Target, a DUF4936 family protein from Betaproteobacteria: MHPGRRRLFIYYRVDAARAQDALVEVGRMQAALCAHHAGLLAELLRRPGSTDSEVTVMETYMLDAPYGIDERLQAEIEDAAAQALAGWLCGARHVEVFEPCA
Starting binder, a nanobody: QVQLVESGGGLVQAGGSLRLSCVVSGSISSIHLMGWYRQAPGKQRELVAAIMSQGFEVYVDSVKGRFTISKDNAKKTVYLQMNSLKPEDTADYFCNLKALGDTILNVWGQGTQVTVSS

Here is the predicted structure of the unmutated complex.
């Protein structure tokens, strides 16, 4: 059985000086989401090598369900993110949907 | 086959401590999340604590500051250190493992009983 098709790739920037604190909050958010949703997997990534004033962060999500992450779960993720990231973002949070090629 | 074996439960007086262990047996290439859940009589199973492969931890509010989840990757074991135990912590405690591979694995242990006397 494979992960479902709709996967979320979500990226944004945070102030480099405070990035570690932001990543802790997002990581806790992801742990909570995964613990409460059977079949939900998440990962937290950052763009390597950056030395500027901002760190680019990426959250990934996939779900073991026929269509992957549906709009209801996506909304729940975004609601949790609004709480976890209040005051941390530099600019917009970009939400993109992808699916496996094979 | 992947199996989870819990141990460390038992009877303890309020204020006491227990340490639960969950050993992963079998071949598994990537563990994503391990956690402890509990189910008290007449209640639904609830999350207690979980730890992601990246190290992020989550706890239910009622156990924050009293319980600590940890892992030992070499022993393929996750632990729940339970301090300052209360009668309301009485439940069956279940280990859960989620892993990503060719398929998503979601494995449960058989449970270990924790009874906290007043």

Nothing here was measured in a lab: the structures are computed, and each effect on binding is called from a structure prediction model's own rating of the interface. Residues are numbered sequentially along each chain.

### Mutant 1

Q: The starting nanobody is the first working design. Judge the p.Val58Gly/p.Asp102Lys variant: does predicted binding to the target drop?

A: Yes, it plainly drops, and the working design stays as it was. Binder Val58, in CDR2, rests on target Ala31 and Ala32. Binder Asp102, in CDR3, has no steady target contact. In the mutant the model places neither new residue with confidence. Glycine has no side chain to offer the two alanines, which may be part of the problem, but the mutations came together and the blame can't be divided.

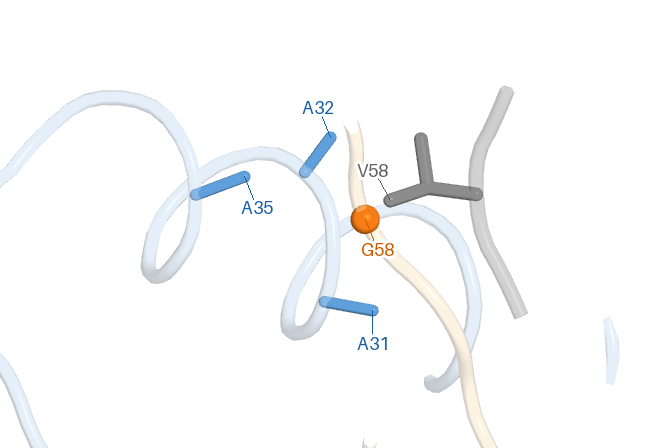
Close-up of p.Val58Gly near target Ala31, Ala32 and Ala35, with the old side chain gray, the new one orange and the target blue. Only one of the repeated predictions is pictured each time, with dashes for its possible hydrogen bonds; the text follows the consensus of the predictions, so the two can differ.

### Mutant 2

Q: What is the net effect on predicted binding when the working design is altered to give the p.Phe56Met/p.Lys98Gly variant?

A: A large net loss, so neither mutation is kept. Binder Phe56, in CDR2, packs against target Gly27 and Leu44. Binder Lys98, in CDR3, uses its side chain to hydrogen-bond to the backbone of target Cys34. The model is unsure where either replacement sits. Glycine has no side chain with which to make that bond, a likely handicap, though Met56 may share the blame.

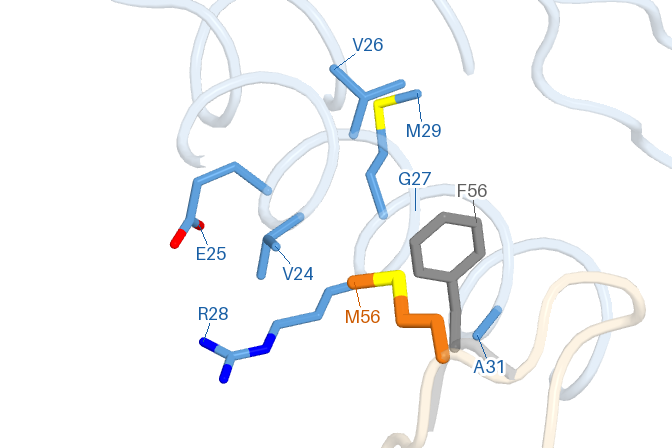
Close-up of p.Phe56Met, laid onto the earlier design's pose, with target residues including Gly27, Arg28 and Ala31.

### Mutant 3

Q: Which direction does predicted binding move with p.Phe56Met/p.Thr103Phe?

A: Sharply downward, and the working design is unchanged. Phe56 again gives up its place against target Gly27 and Leu44, while binder Thr103, in CDR3, had no steady contact to lose. Neither new side chain gets a trustworthy position. Methionine is nonpolar too, but it lacks an aromatic ring, and that may matter here. Met56 has now appeared in two poor mutants, each time with a partner, so the suspicion remains unproven.

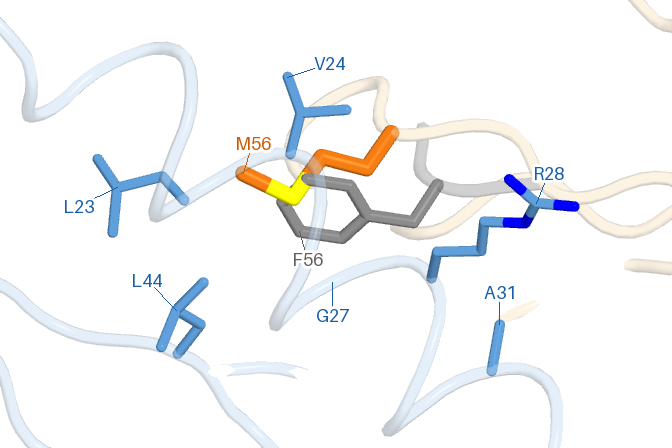
Close-up of p.Phe56Met with target Leu23, Val24, Gly27, Arg28, Ala31 and Leu44.

### Mutant 4

Q: Good or bad for predicted binding: p.Asp102Asn?

A: Neither good nor bad; the prediction is about level, and the mutation is not carried forward. This change stands alone, so it isolates position 102 in CDR3. The binder's aspartate touches nothing steadily on the target, and neither does the asparagine. Removing a negative charge probably matters little where there is no partner to feel it.

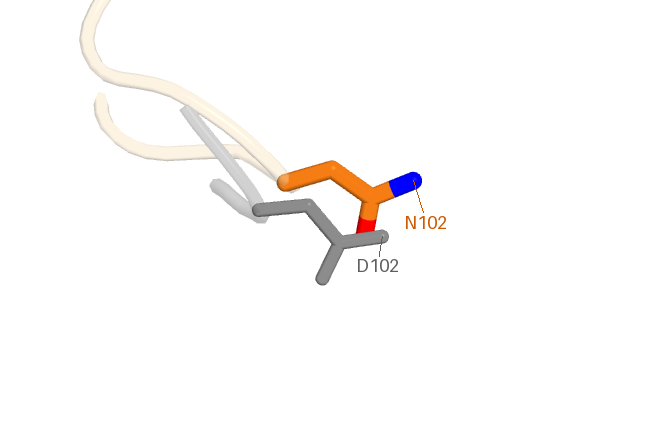
Close-up of p.Asp102Asn, with no target residue close enough to be drawn.

### Mutant 5

Q: What happens to binding in the p.Lys98Asp/p.Leu100Phe variant?

A: It likely goes down, by a large margin, and the working design stands. Both positions are in CDR3. Lys98 hydrogen-bonds to the backbone of target Cys34, and binder Leu100 packs on target Leu41 and Met62. Neither replacement is placed reliably. Aspartate is shorter than lysine and carries the opposite charge, so it is probably a poor stand-in, but Phe100 can't be cleared.

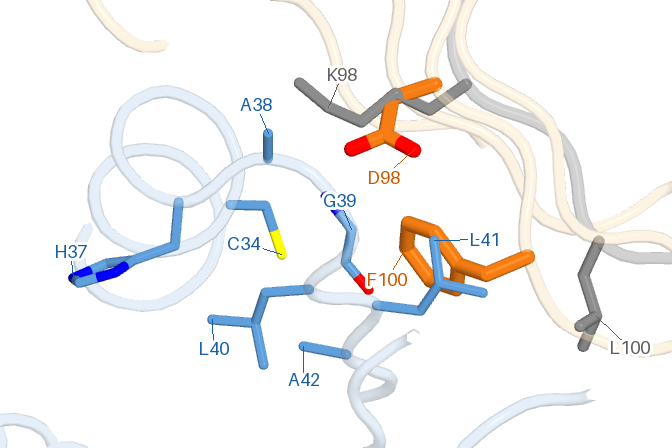
Close-up of p.Lys98Asp/p.Leu100Phe, laid onto the earlier design's pose, with target residues including Cys34, Ala38, Leu40 and Leu41.

### Mutant 6

Q: Would p.Val58Ala make the binder better?

A: Probably, yes: the predicted gain is plain, and Ala58 joins the working design. As a lone mutation, it earns the credit itself. Yet the contacts look the same before and after, with the CDR2 side chain resting on target Ala31 and Ala32. They don't explain the gain. A smaller nonpolar side chain may simply fit better beside two small alanines.

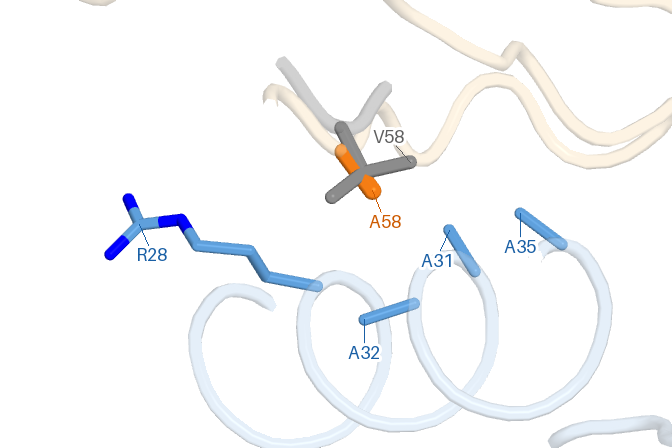
Close-up of p.Val58Ala with target Arg28, Ala31, Ala32 and Ala35.

### Mutant 7

Q: Judge the p.Ala58Ser/p.Lys98Tyr variant: does predicted binding to the target drop?

A: Yes, it drops a long way, and the working design keeps Ala58 and Lys98. The alanine had been lying on target Ala31 and Ala32, and the lysine had been bonded to the backbone of Cys34. The model commits to no position for the serine or the tyrosine. Tyrosine swaps a flexible, charged chain for a bulky ring, which may not suit this spot. The pairing leaves serine's share unknown.

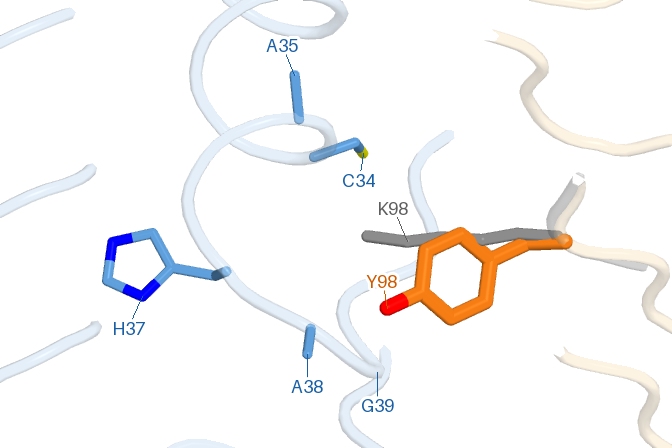
Close-up of p.Lys98Tyr, laid onto the earlier design's pose, with target Cys34, Ala35, His37, Ala38 and Gly39.

### Mutant 8

Q: What is the net effect on predicted binding when the working design is altered to give the p.His32Tyr/p.Glu57Trp variant?

A: A large net loss, so both mutations are dropped. Binder His32, in CDR1, packs on target Leu41, and its side chain hydrogen-bonds to the backbone of Ala42. Tyr32 packs on Cys34 and Leu41 but lacks that bond. In CDR2, Glu57 only grazes target Arg28 and Ala31, whereas Trp57 lies firmly on Arg28. Nearby, binder Met52 loses its contact with Ala42. The missing hydrogen bond may outweigh the added surface, though the two changes aren't separated.

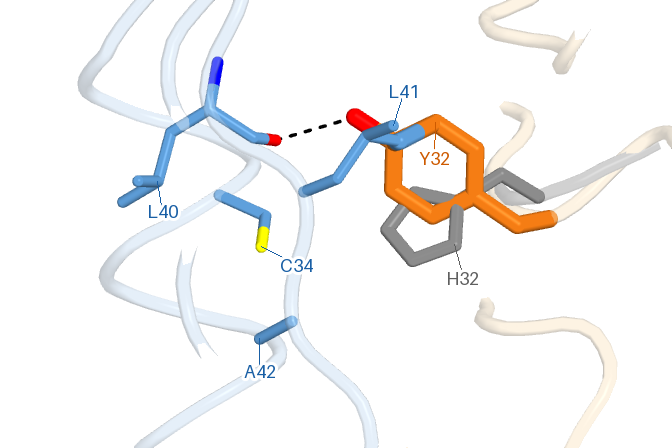
Close-up of p.His32Tyr with target Cys34, Leu40, Leu41 and Ala42.

### Mutant 9

Q: Which direction does predicted binding move with p.Met52Thr/p.Gln54Lys?

A: Steeply downward, and the working design is retained. Both residues belong to CDR2. Met52 packs on target Gln30, Ala31 and Ala42. Gln54 touches Leu44 and hydrogen-bonds through its side chain to that residue's backbone. The replacements have no dependable placement. Threonine is shorter and more polar than methionine, so it probably covers the alanines less well; lysine's part can't be told apart.

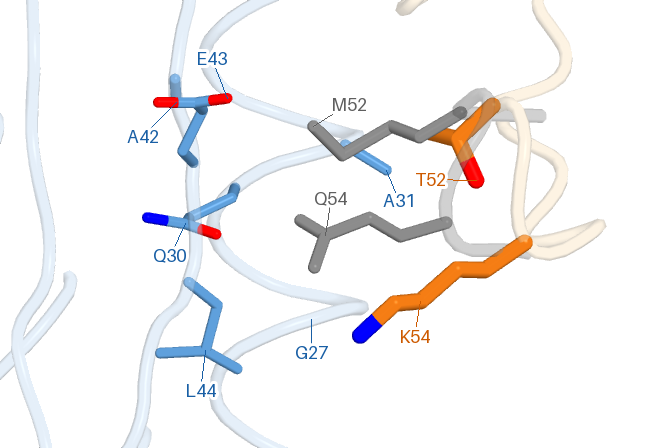
Close-up of p.Met52Thr/p.Gln54Lys with target residues including Gln30, Ala31, Ala42 and Leu44.

### Mutant 10

Q: Good or bad for predicted binding: p.Leu33Trp?

A: Bad, and by a wide margin; Leu33 stays. This CDR1 residue makes only light contact with target Ala31, Cys34 and Ala35 in the working design, yet changing it alone is costly. The model can't settle the tryptophan. Its much larger side chain may be too big for the space that leucine occupies.

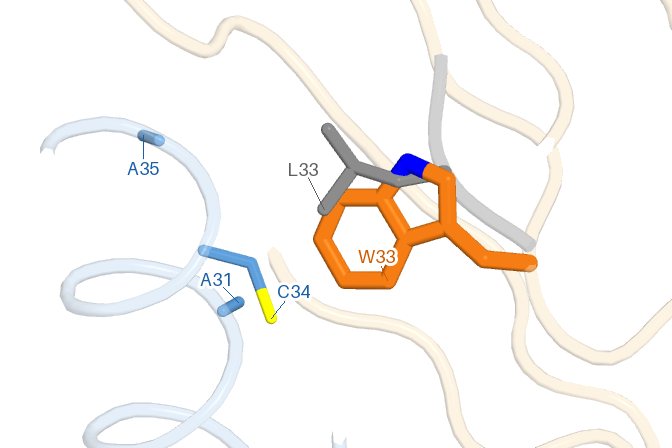
Close-up of p.Leu33Trp with target Ala31, Cys34 and Ala35.

### Mutant 11

Q: What happens to binding in the p.Leu100Lys/p.Ile104Val variant?

A: It likely goes up, plainly, and both CDR3 mutations enter the working design. Lys100 still packs on target Leu41, as Leu100 did. Ile104 touched Leu41 and Asp64 and shared a backbone-to-backbone hydrogen bond with Met1. Val104 touches Gly39, Leu41 and Asp64, and its backbone bonds to Asp64 instead. Binder Lys98 also gains contact with Ala38. Lysine's long nonpolar stretch may explain how it keeps its hold on Leu41, but the gain belongs to the pair.

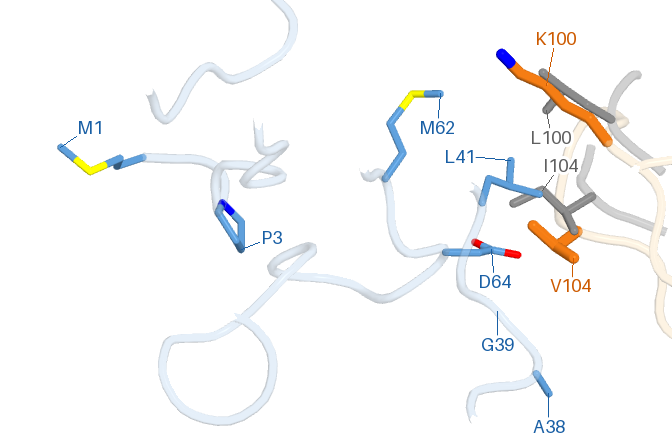
Close-up of p.Leu100Lys/p.Ile104Val with target residues including Met1, Gly39, Leu41, Met62 and Asp64.

### Mutant 12

Q: Would p.Gln54Val make the binder better?

A: Probably not; it looks plainly worse, and Gln54 stays. Here position 54 is tested alone. The glutamine side chain hydrogen-bonds to the backbone of target Leu44, while the valine finds no steady contact. Met52 also lets go of Ala42. Binder Lys100 gains a salt bridge with target Glu43, but that doesn't rescue the prediction. Valine's side chain can't hydrogen-bond, which is the likely cost.

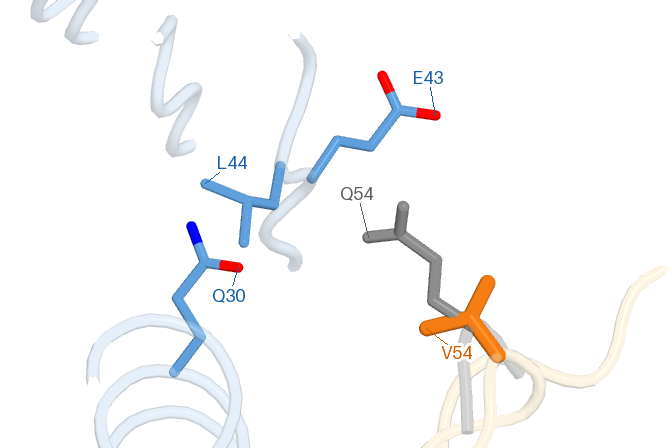
Close-up of p.Gln54Val with target Gln30, Glu43 and Leu44.

### Mutant 13

Q: Judge the p.Glu57Trp/p.Ala58Ser variant: does predicted binding to the target drop?

A: Yes, it plainly drops, and the working design is untouched. On paper the CDR2 contacts look no poorer: Trp57 packs on target Arg28, which Glu57 merely brushed, and Ser58 still lies on Ala31 and Ala32. The contacts therefore don't explain the loss. Losing a negative charge close to the arginine is one possible reason, but serine's effect is mixed in.

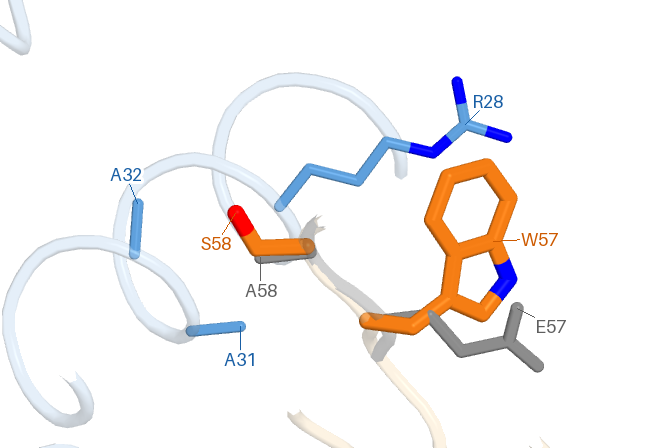
Close-up of p.Glu57Trp/p.Ala58Ser with target Arg28, Ala31 and Ala32.

### Mutant 14

Q: What is the net effect on predicted binding when the working design is altered to give the p.Gln54Asp/p.Val104Ile variant?

A: A large net loss, so Gln54 and Val104 remain. Gln54 bonds to the backbone of target Leu44. Val104 packs on Gly39, Leu41 and Asp64, with a backbone hydrogen bond to Asp64. The model loses confidence in both positions. Aspartate is shorter than glutamine and charged, so it may not replace that bond. Isoleucine was present at 104 in the starting design, but its effect in this setting isn't isolated.

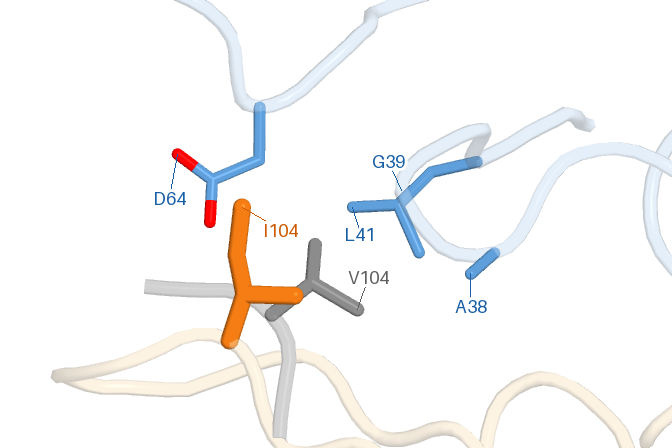
Close-up of p.Val104Ile, laid onto the earlier design's pose, with target Ala38, Gly39, Leu41 and Asp64.

### Mutant 15

Q: Which direction does predicted binding move with p.Phe56Arg/p.Thr103Asp?

A: Far downward, and the working design holds its place. Phe56 sits on target Gly27 and Leu44, and Thr103 now packs on target Asp64. Neither replacement is positioned with any certainty. Asp103 would bring a negative charge towards another negative charge, a probable source of repulsion. Arg56 also removes the aromatic ring, so the loss can't be pinned on one change.

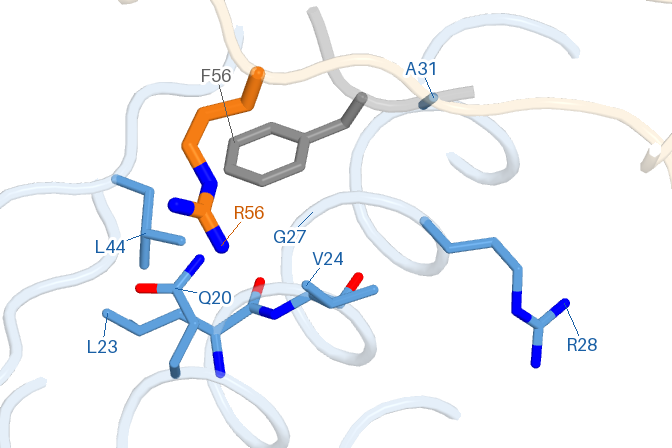
Close-up of p.Phe56Arg with target residues including Leu23, Gly27, Arg28, Ala31 and Leu44.

### Mutant 16

Q: Good or bad for predicted binding: p.Gln54Trp/p.Lys98Phe?

A: Bad, with a large predicted loss, and neither mutation is adopted. The working design has Gln54 bonded to the backbone of target Leu44 and Lys98 packed on Ala38. Both new aromatic residues are left without a clear position. Phenylalanine has neither lysine's charge nor its ability to hydrogen-bond through the side chain, which may hurt, but Trp54 could be equally responsible.

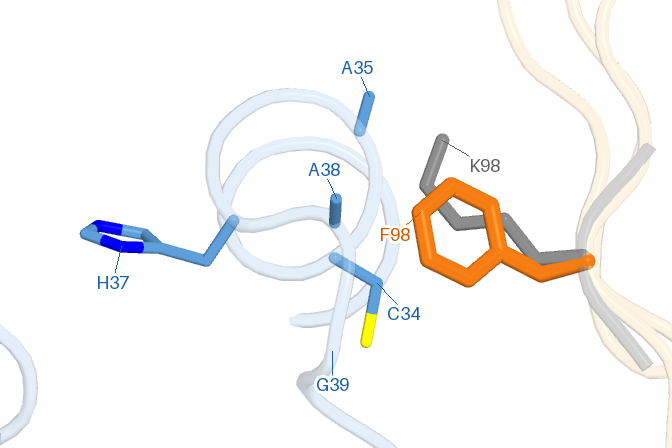
Close-up of p.Lys98Phe, laid onto the earlier design's pose, with target Cys34, Ala35, His37, Ala38 and Gly39.

### Mutant 17

Q: What happens to binding in the p.Thr103Arg/p.Leu105Ile variant?

A: It likely goes up, a plain gain, and both CDR3 mutations are carried forward. Thr103 already packed on target Asp64; Arg103 does so too and adds a salt bridge. Position 105 has no steady target contact before or after. Binder Asn106 gains a side-chain hydrogen bond to the backbone of Ala38. The attraction between opposite charges at Asp64 is a natural explanation, though Ile105 came along and can't be ruled out as a contributor.

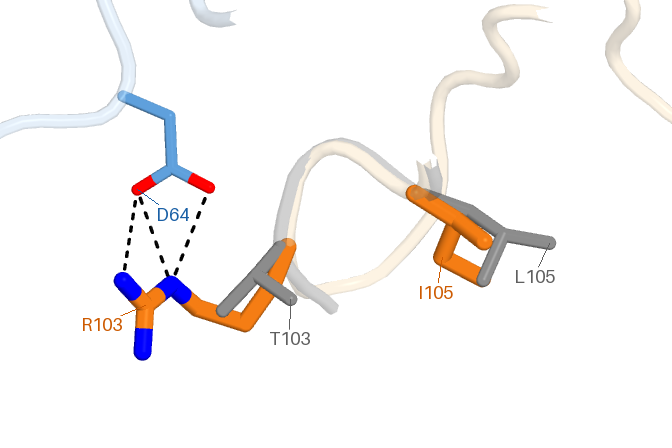
Close-up of p.Thr103Arg/p.Leu105Ile with target Asp64.

### Mutant 18

Q: Would p.Leu33Asn make the binder better?

A: Probably not; it looks far worse, and Leu33 stays. The CDR1 leucine packs on target Cys34 and Ala35, whereas Asn33 moves to Leu41 as the whole pose shifts. His32 loses Leu41 and its bond to Ala42, and framework Tyr37 loses its bond to the backbone of Ala35. New contacts, from binder Ile31 to Glu43, Lys98 to Gly39 and the Asp102 backbone to Arg7, don't make up for this. A polar side chain is probably ill suited to leucine's nonpolar spot.

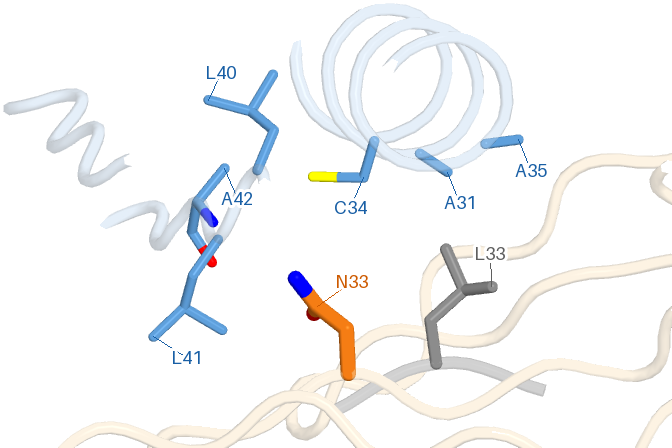
Close-up of p.Leu33Asn with target residues including Cys34, Ala35, Leu41 and Ala42.

### Mutant 19

Q: Judge the p.Lys100Met/p.Arg103Tyr variant: does predicted binding to the target drop?

A: Yes, it drops heavily, and the working design stays. Met100 packs on target Leu41 and also reaches Met62, but Tyr103 barely meets Asp64 and has no salt bridge. Elsewhere in CDR3, Lys98 loses a bond to the backbone of Leu40, Val104 leaves Gly39, and Asn106 loses its bond to Ala38. Tyrosine has no positive charge to pair with Asp64, a likely weakness, though Met100 changed at the same time.

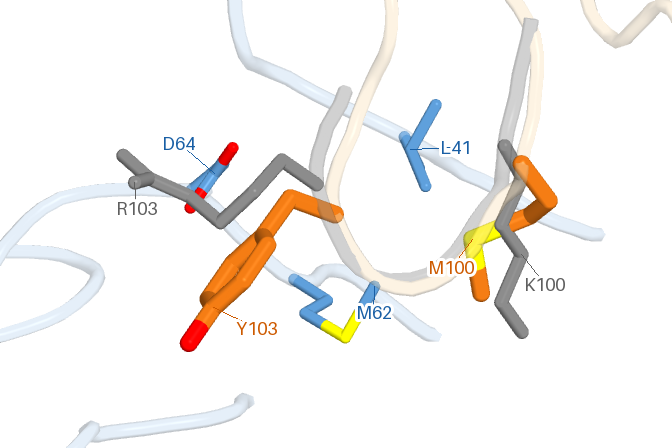
Close-up of p.Lys100Met/p.Arg103Tyr with target Leu41, Met62 and Asp64.

### The overall best

The best design is the p.Thr103Arg/p.Leu105Ile mutant, which also carries p.Val58Ala, p.Leu100Lys and p.Ile104Val. It is predicted to be far better than the starting nanobody.

Final binder: QVQLVESGGGLVQAGGSLRLSCVVSGSISSIHLMGWYRQAPGKQRELVAAIMSQGFEAYVDSVKGRFTISKDNAKKTVYLQMNSLKPEDTADYFCNLKAKGDRVINVWGQGTQVTVSS

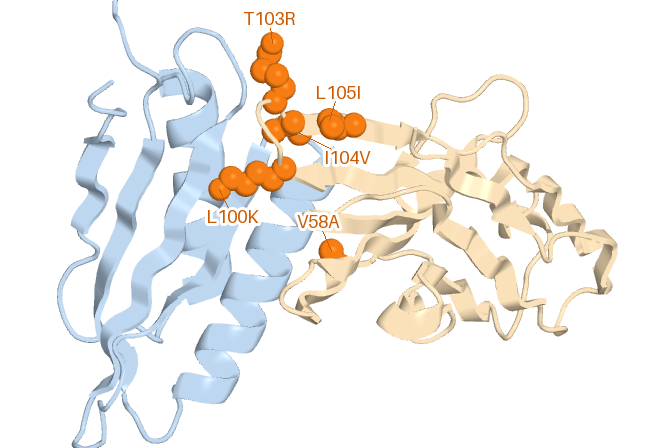
The whole final complex, target pale blue and binder pale orange, with side chains that differ from the start shown as orange spheres.

### What this target wants from a binder

The predictions favor a small nonpolar residue at 58, against target Ala31 and Ala32: alanine beats valine in a direct test. At 33 they favor leucine beside Cys34 and Ala35, since bulky tryptophan and polar asparagine each fail alone. At 54 they favor glutamine, bonded to the Leu44 backbone; valine alone is worse.

Other lessons rest on paired mutations and are less certain. Lysine at 98 looks valuable for its bonds to the target's backbone, and every mutant replacing it fares far worse. Phe56 seems to suit Gly27 and Leu44, His32 the Leu41 and Ala42 patch, and Met52 the surface of Gln30, Ala31 and Ala42. Near Asp64, a positive residue at 103 looks best and a negative one risky, with Val104 packing alongside. Lysine at 100 sits well on Leu41.

Position 102 tolerates asparagine, and extra contact from Trp57 on Arg28 brings no predicted benefit in either mutant that has it. Framework residues Tyr37 and Leu47 also touch the target, but they were never varied. The broad advice is to keep the nonpolar contacts snug, keep the side-chain bonds to the target's backbone, and place positive charge by Asp64.